The surface that this nanobody covers is built mostly from β-strands and the loops beside them. It mixes aromatic and aliphatic side chains with arginines and lysines, and it belongs to a TfoX N-terminal domain-containing protein from Rhodospirillales.

The target sequence, which may be one domain of that protein: MNDHKDSFSQYILEQLAPLGELKIGRFFGGKSIKYQNKQFCMLMKNRLYFRVSRNNLSDYLDNGSEPFSYLTKNGRVQVKKYYEVPADVLDDIDALRTWAKRAIEAAFK

The starting nanobody, a VHH of 115 residues: QLQLVESGGGLVQAGGSMRLSCAASRNFEKLIVGWHRQAPGKQRELVAKILGDMELYADSVKGRFTISRDNTKNTVYLQMNSLKVEDTAVYYCAAETSDGDDEYWGQGTQVTVSS

Structure prediction before any mutation:
């Protein structure tokens, strides 16, 4: 199927375009997004993950978001610098763009 | 710092097989590790990478190349089967943190596929 555009990824890229020039890379079965060569976003199995730091982590925790994780032979490993964007933020373009800006800031520390 | 050392390259006949190895100077279980290649006059391209149970292959090598790793030996492998002249390149081992903050590269090993 995905020798053409993935509709979820296309939607996210369209909504985030006002942030500036974004570069897309492959991340296994998903995509990564960079701003000025810093990764701030991952798309995996129709889920959106943003980069966090101490400055924006509480927003995710207050919403019950979980970090990105993957399976290994030794169990599941969490990538605690990336948390899933809450559904109500995903559905609100102004909130989505605000949270994406904070993710970019988190990537630049 | 992480050091990566490739081995196993050389000359091989088309249709043949070759296995590359990359030894890491420390545990790399939580790193994205993989292989890139650069043919003369071309840009470096991803060949394959692995994180946990996830693997990714370039379309040009899918079904012919297999990436694997041995975390007890801190080593990642690339098994290359059904080699083509087009696979001729310098192959680089690379590792990066899953958060995208750091990346590390080996010096490269030449693979030459003769017809």
């Amino acid at each position: 199927m995905n020798d053409h555009k993935d509709s979820f990824s296309q939607y996210i890229l369209e909504q985030l375009a006002p942030l500036g020039e974004l570069k897309i890379g492959r991340f296994f079965g998903g995509k990564s997004i960079k701003y000025q060569n810093k990764q701030f976003c991952m798309l995996m199995k129709n889920r959106l993950y943003f980069r966090v730091s101490r400055n924006n982590l509480s927003d995710y925790l207050d919403n019950g978001s979980e970090p990105f994780s993957y399976l290994t032979k030794n169990g599941r490993v969490q990538v605690k610098k990336y948390y899933e964007v809450p559904a109500d933020v995903l559905d609100d373009i102004d909130a989505l763009r605000t949270w994406a800006k904070r993710a970019i800031e988190a990537a630049f520390k | 710092q992480l050091q990566l050392v490739e081995s196993g390259g050389g000359l091989v006949q088309a249709g043949g097989s070759m296995r590359l190895s990359c030894a890491a100077s420390r545990n790399f279980e939580k790193l994205i590790v993989g292989w890139h290649r650069q043919a003369p006059g071309k840009q470096r391209e991803l060949v394959a990478k692995i994180l946990g149970d996830m693997e990714l292959y370039a379309d040009s090598v899918k079904g012919r190349f297999t990436i694997s790793r041995d975390n007890t030996k801190n080593t990642v492998y690339l098994q290359m089967n059904s080699l083509k002249v087009e696979d001729t390149a310098v192959y680089y081992c690379a590792a990066e943190t899953s958060d995208g903050d750091d990346e590390y590269w080996g010096q490269g090993t030449q693979v030459t596929v003769s017809s």

Residues are numbered sequentially along each chain, not by an antibody convention. All structures here are predictions, and every outcome is calculated from the modelled interface rather than measured. Each variant is made from the template, meaning the best design so far, and all substitutions are in the binder.

The first variant is L51F, in CDR2, where the binder's Leu51 rests against the target's Phe28 and Tyr70. The substitution is predicted to be strongly deleterious. The model cannot place this nanobody reliably, so there are no new contacts to read. A reasonable inference is that the space beside those rings accommodates a leucine but not a larger, rigid phenyl group.

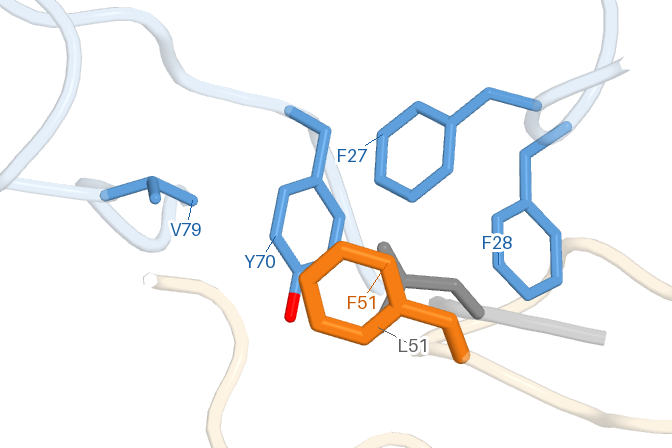
L51F is shown with the old side chain in gray, the new one in orange, and target residues Phe27, Phe28, Tyr70 and Val79 in blue. Each close-up shows one of several predicted models, with close polar atoms joined by dashes; the text counts only contacts that most of the models share.

K49Y and M54T come together in CDR2. Lys49 hydrogen-bonds to the backbone of target Arg26 and lies against Phe28, while Met54 touches target Phe28 and Tyr70. The calculation disfavors the pair, and the binding geometry becomes uncertain. Tyrosine may be unable to reproduce the lysine's hydrogen bond, and threonine may be too short to replace methionine, but their effects cannot be separated.

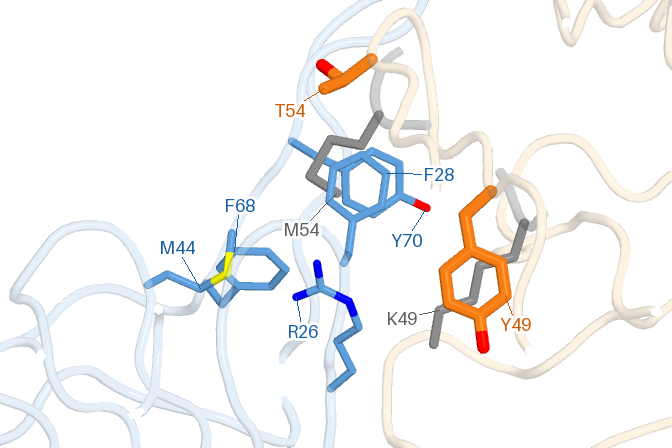
K49Y and M54T appear with target residues including Arg26, Phe28 and Tyr70.

Another CDR2 variant combines D53P with E55D. Asp53 forms a backbone-to-backbone hydrogen bond with target Leu71 and contacts both Leu71 and Thr72, whereas Glu55 only grazes target Phe28. By the model, this variant is far less likely to bind, and no dependable arrangement emerges. Proline lacks an amide hydrogen and restricts the main chain, so it could disrupt the backbone pairing, although E55D may also contribute.

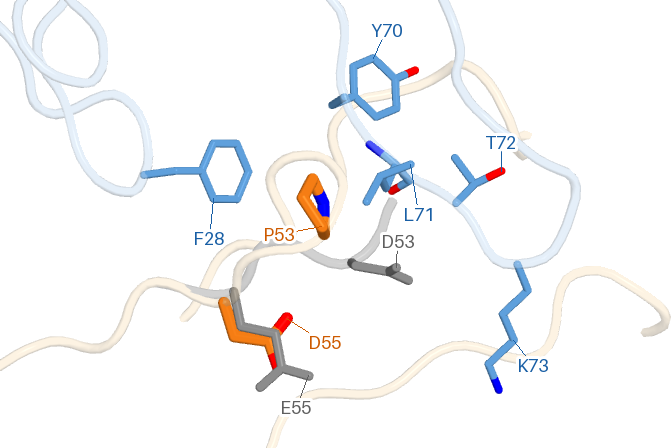
D53P and E55D are laid onto the template's pose, near target Phe28, Leu71 and Thr72.

I50F and L56G alter Ile50, which is in marginal contact with target Phe28, and Leu56, which lies against target Arg26 and Phe28. The combination is strongly disfavored by the calculation. Its contacts cannot be assigned with confidence. Glycine removes the side chain that covers those residues, and a bulky ring at position 50 might also disturb CDR2.

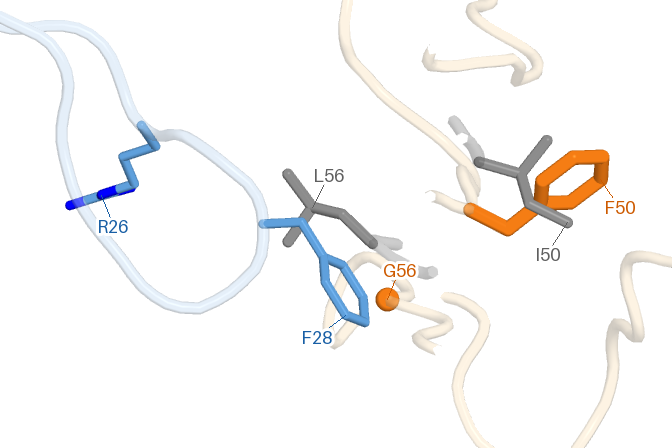
I50F and L56G are drawn beside target Arg26 and Phe28.

In CDR3, D101T replaces an aspartate that forms salt bridges with the target's Arg51 and Lys81. The predicted effect is strongly deleterious, and the nanobody no longer has a well-defined position. Threonine carries no charge, so the likely cause is the loss of ion pairing with this basic patch.

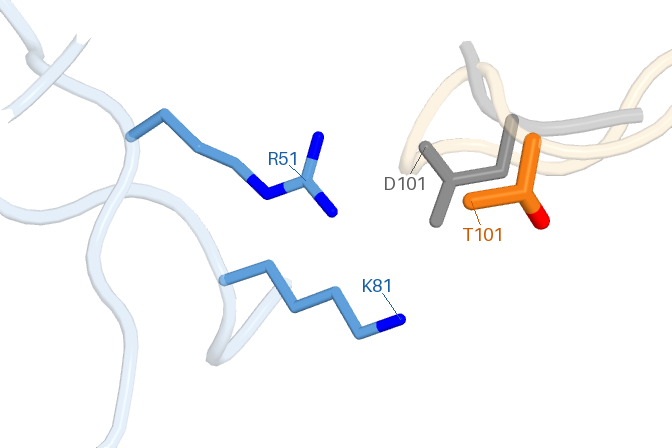
D101T is superimposed on the template's pose, with target Arg51 and Lys81.

I32L is paired with E55Q. The binder's Ile32, in CDR1, sits against target Phe28, which Glu55 merely brushes. The model makes this variant much less likely to bind and offers no trustworthy structure for the complex. Both substitutions look conservative, but one moves a branch point and the other removes a charge, and either could matter.

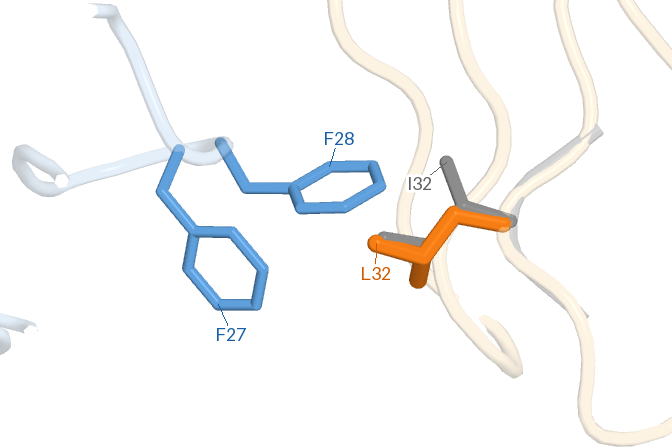
I32L is shown with target Phe27 and Phe28, with the variant laid onto the template's pose.

I32V, on its own, shortens the same side chain next to target Phe28. It is disfavored by the calculation, and the placement of the nanobody is again unresolved. Valine keeps isoleucine's β-branch but has one carbon fewer, which suggests that the full reach of isoleucine is useful here.

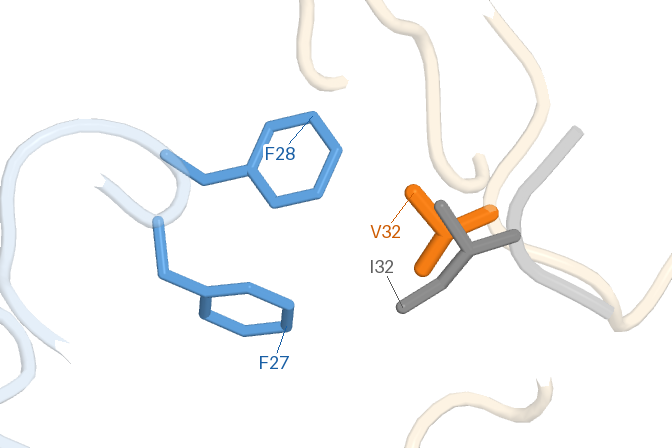
I32V appears alongside target Phe27 and Phe28.

L56G returns, now with Y57Q. Leu56 covers part of the target's Arg26 and Phe28, while its CDR2 neighbor Tyr57 scarcely reaches Arg26. This pair is predicted to be strongly deleterious, with no reliable docking geometry. Both variants containing Gly56 fare badly, pointing to a need for a side chain or a less flexible backbone there, though neither tests glycine alone.

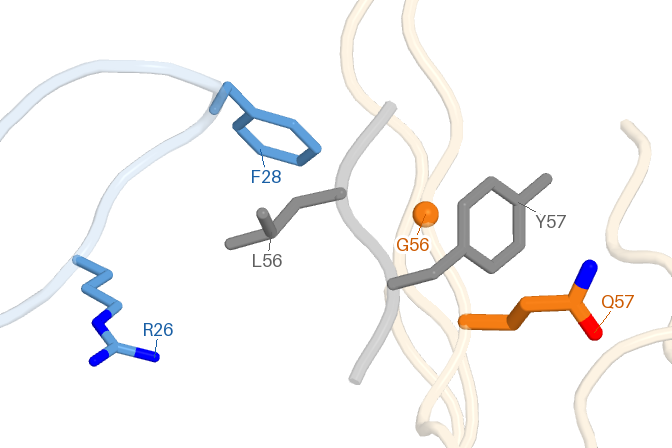
L56G and Y57Q are shown with target Arg26 and Phe28.

E55I and L56E effectively swap the order of an acidic and an aliphatic residue. In the template, Glu55 skims target Phe28, and Leu56 leans on target Arg26 and Phe28. The calculation favors this variant, which becomes the new template. Ile55 remains peripheral, while Glu56 keeps the leucine's contacts and adds a hydrogen bond to the backbone of Phe28. Glutamate plausibly suits the site because its methylenes can pack while its carboxylate accepts a hydrogen bond near a positive residue. E55I may share the credit.

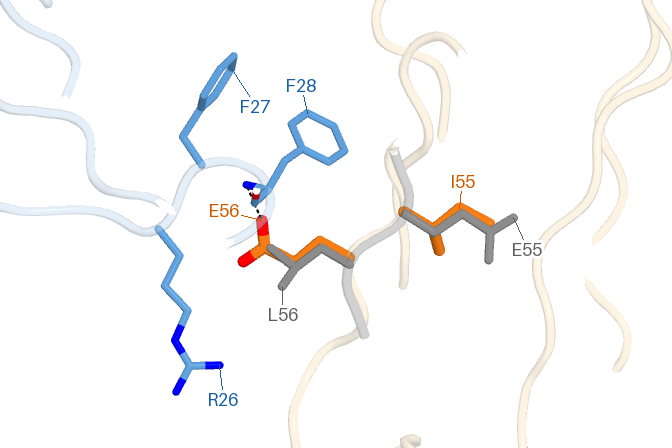
E55I and L56E are drawn with target Arg26, Phe27 and Phe28.

On this template, E29A removes a CDR1 glutamate that hydrogen-bonds to target Asn74, and E56V replaces the glutamate that touches target Arg26 and bonds to the Phe28 backbone. The result is less likely to bind, by the model. Ala29 makes no persistent contact, and Val56 still touches Arg26 and Phe28 but lacks the hydrogen bond. The loss of either polar interaction could account for the decline.

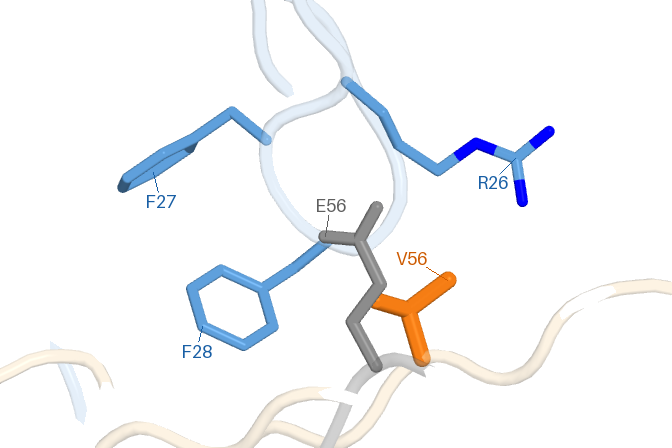
E56V is seen beside target Arg26, Phe27 and Phe28.

L51V and M54F change two CDR2 residues that both nestle against the target's Phe28 and Tyr70. Together they are predicted to be strongly deleterious, leaving the complex too uncertain to interpret. Shrinking one side chain and enlarging the other probably spoils the fit, even though both stay hydrophobic. Taken with L51F, this suggests that shape matters around these rings.

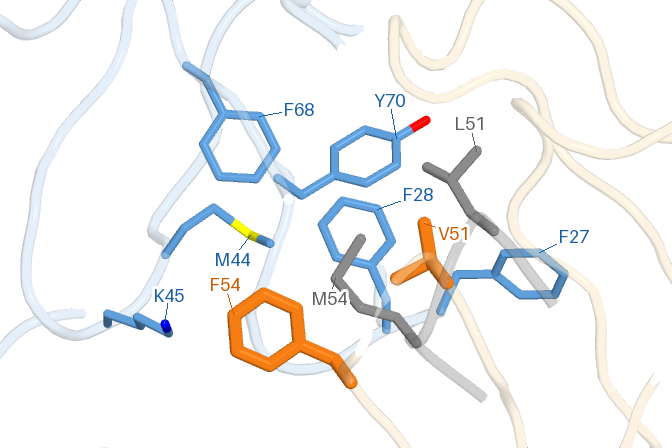
L51V and M54F are shown among target residues including Phe28, Met44 and Tyr70.

I50L and D53L also lie in CDR2. Ile50 has only a glancing contact with target Phe28, and in the current template Asp53 touches target Leu71 and pairs with its backbone. The variant is predicted to be beneficial, and both substitutions are carried forward. Leu50 stays at the margin, while Leu53 preserves the backbone hydrogen bond and contacts target Thr72 as well as Leu71. A nonpolar side chain may cover this stretch better than a carboxylate does, although I50L could also help by adjusting the nanobody's own packing.

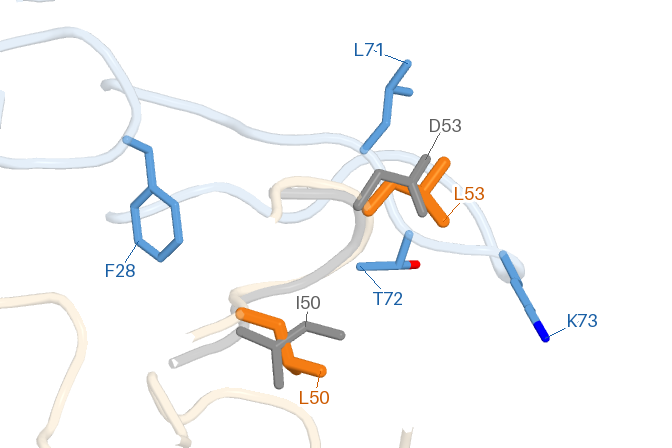
I50L and D53L appear with target Phe28, Leu71, Thr72 and Lys73.

L53R then changes only the leucine lying along target Leu71 and Thr72. The calculation disfavors it. Arg53 retains the same neighbors and the backbone hydrogen bond, so the contacts do not explain the difference. One possibility is that a flexible, positive side chain is poorly suited to a site near the target's Lys73.

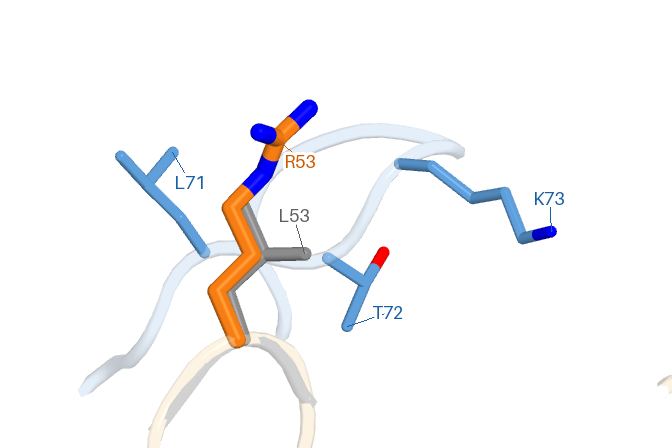
L53R is drawn next to target Leu71, Thr72 and Lys73.

I32L is now tested alone, in a template where Ile32 touches both Phe27 and Phe28 of the target. By the model, binding becomes less likely. Leu32 meets the same rings, and the binder's Asp99 even gains a contact with target Tyr82, so no lost interaction accounts for the outcome. The branching of isoleucine may simply fit the aromatic surface more closely.

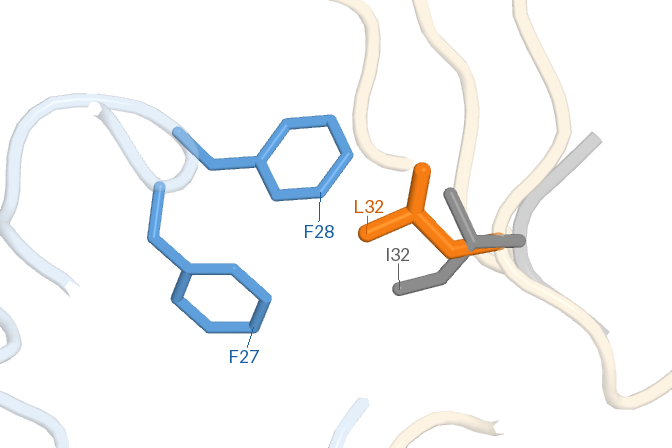
I32L is pictured against target Phe27 and Phe28.

I32H puts an imidazole in place of that same isoleucine beside target Phe27 and Phe28. This substitution is strongly disfavored by the calculation. His32 still contacts both phenylalanines, so the cause is not evident from the contacts, but partly burying a flat, polar ring may be costly. Valine, leucine and histidine each rank below isoleucine, suggesting that length, branching and hydrophobicity all count.

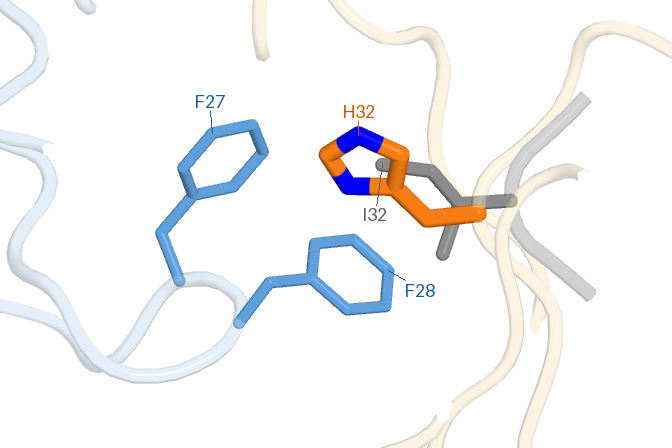
I32H is shown with target Phe27 and Phe28.

S98P alters a CDR3 serine that makes only faint contact with the target's Gln39 and Val79. This variant is more likely to bind, by the model, and takes over as the template. Pro98 settles against Val79, and the neighboring binder residue Asp99 gains contact with target Tyr82. Proline probably contributes nonpolar surface and may also hold the loop in a suitable shape. Because it is the only substitution, the gain can be assigned to it.

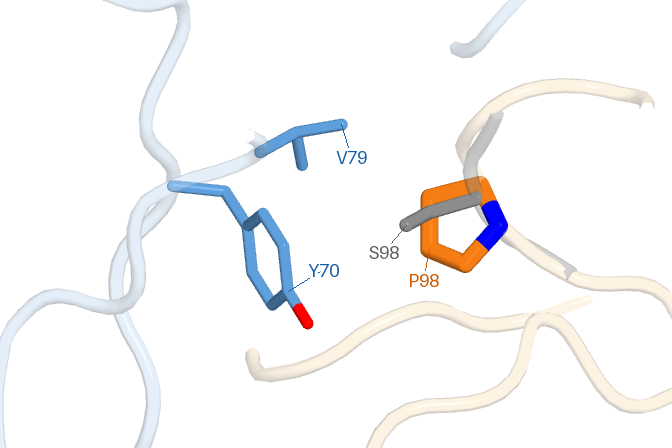
S98P appears beside target Tyr70 and Val79.

P98L and D101P replace the proline against target Val79 and the aspartate that pairs with target Arg51 and Lys81. The predicted effect is deleterious. Leu98 reaches target Phe27 and Phe68 in addition to Val79, but Pro101 loses the salt bridges and only brushes target Lys38. The binder's Asp99 also trades its backbone hydrogen bond with target Tyr82 for one with Arg51. The wider hydrophobic contact seems not to repay the lost charge pairing, a reading consistent with D101T, though moving the proline may also reshape the loop.

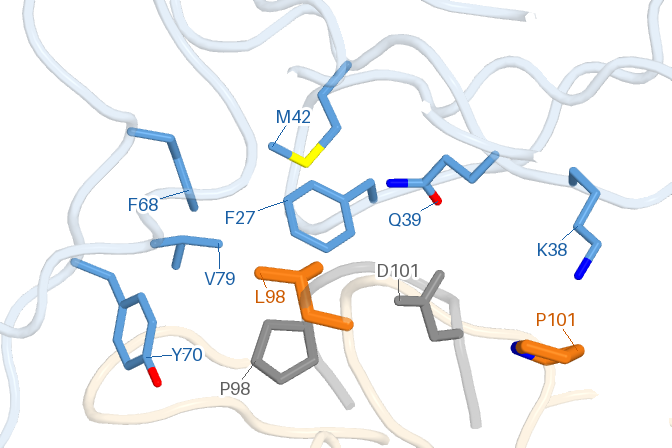
P98L and D101P are drawn with target residues including Phe27, Lys38, Phe68 and Val79.

L53W and E56F introduce aromatic side chains into CDR2. Leu53 lies along target Leu71 and Thr72. Glu56 contacts target Arg26 and Phe28, bonds to the Phe28 backbone and, in this template, forms a salt bridge with Arg26. The calculation strongly disfavors the pair. Trp53 keeps the leucine's interactions and extends to target Lys73, while Phe56 stays against Arg26 and Phe28 but loses both the salt bridge and the hydrogen bond. Those losses are a likely cause, in keeping with the variant containing E56V, but a penalty from the bulky tryptophan cannot be excluded.

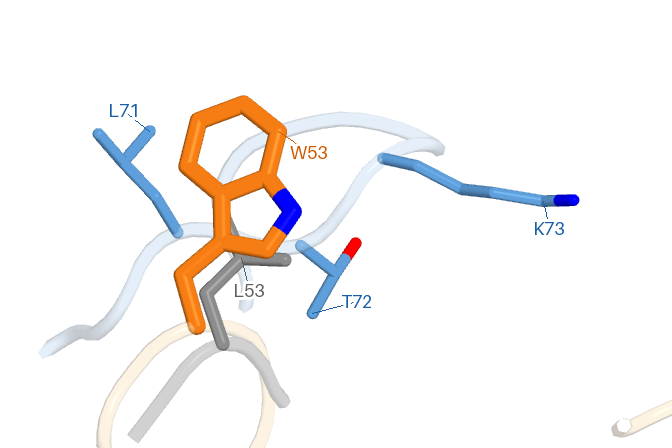
L53W is seen with target Leu71, Thr72 and Lys73.

The best design overall is the template carrying I50L, D53L, E55I, L56E and S98P. By the model it is far more likely to bind than the starting nanobody, and its interface is predicted with confidence.

Its sequence: QLQLVESGGGLVQAGGSMRLSCAASRNFEKLIVGWHRQAPGKQRELVAKLLGLMIEYADSVKGRFTISRDNTKNTVYLQMNSLKVEDTAVYYCAAETPDGDDEYWGQGTQVTVSS

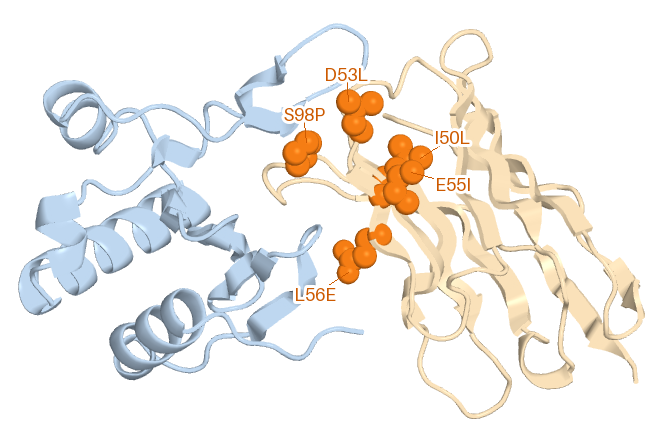
The whole final complex is shown with the target in pale blue, the binder in pale orange, and the side chains that differ from the start as orange spheres.

The predictions favor a binder that surrounds the target's Phe27, Phe28 and Tyr70 with closely fitted, nonaromatic side chains. Ile32 meets both phenylalanines, Leu51 and Met54 meet Phe28 and Tyr70, and Lys49 lies along Phe28 while bonding to the backbone of target Arg26. The evidence is most direct for Ile32 and Leu51, where single substitutions are disfavored. Nearby, the preferred design has leucine at position 53, with its backbone paired to target Leu71, and proline at position 98 against target Val79. Leu50 and Ile55 hardly contact the target, and their individual value is untested.

Around that hydrophobic center, the predictions favor acidic binder residues facing the target's basic ones: Glu56 with Arg26, Asp99 with Lys81, and Asp101 with Arg51 and Lys81. Of these, only Asp101 is tested in isolation, and Asp99 is never varied. The calculations argue against removing the charge at 101, placing a phenyl ring at 51 or arginine at 53, and making even conservative substitutions at 32. Less directly, they argue against proline at 53 and against glycine or a hydrophobic replacement for Glu56. On this surface, extra contact from a larger side chain is not predicted to help when the same variant gives up salt bridges and hydrogen bonds.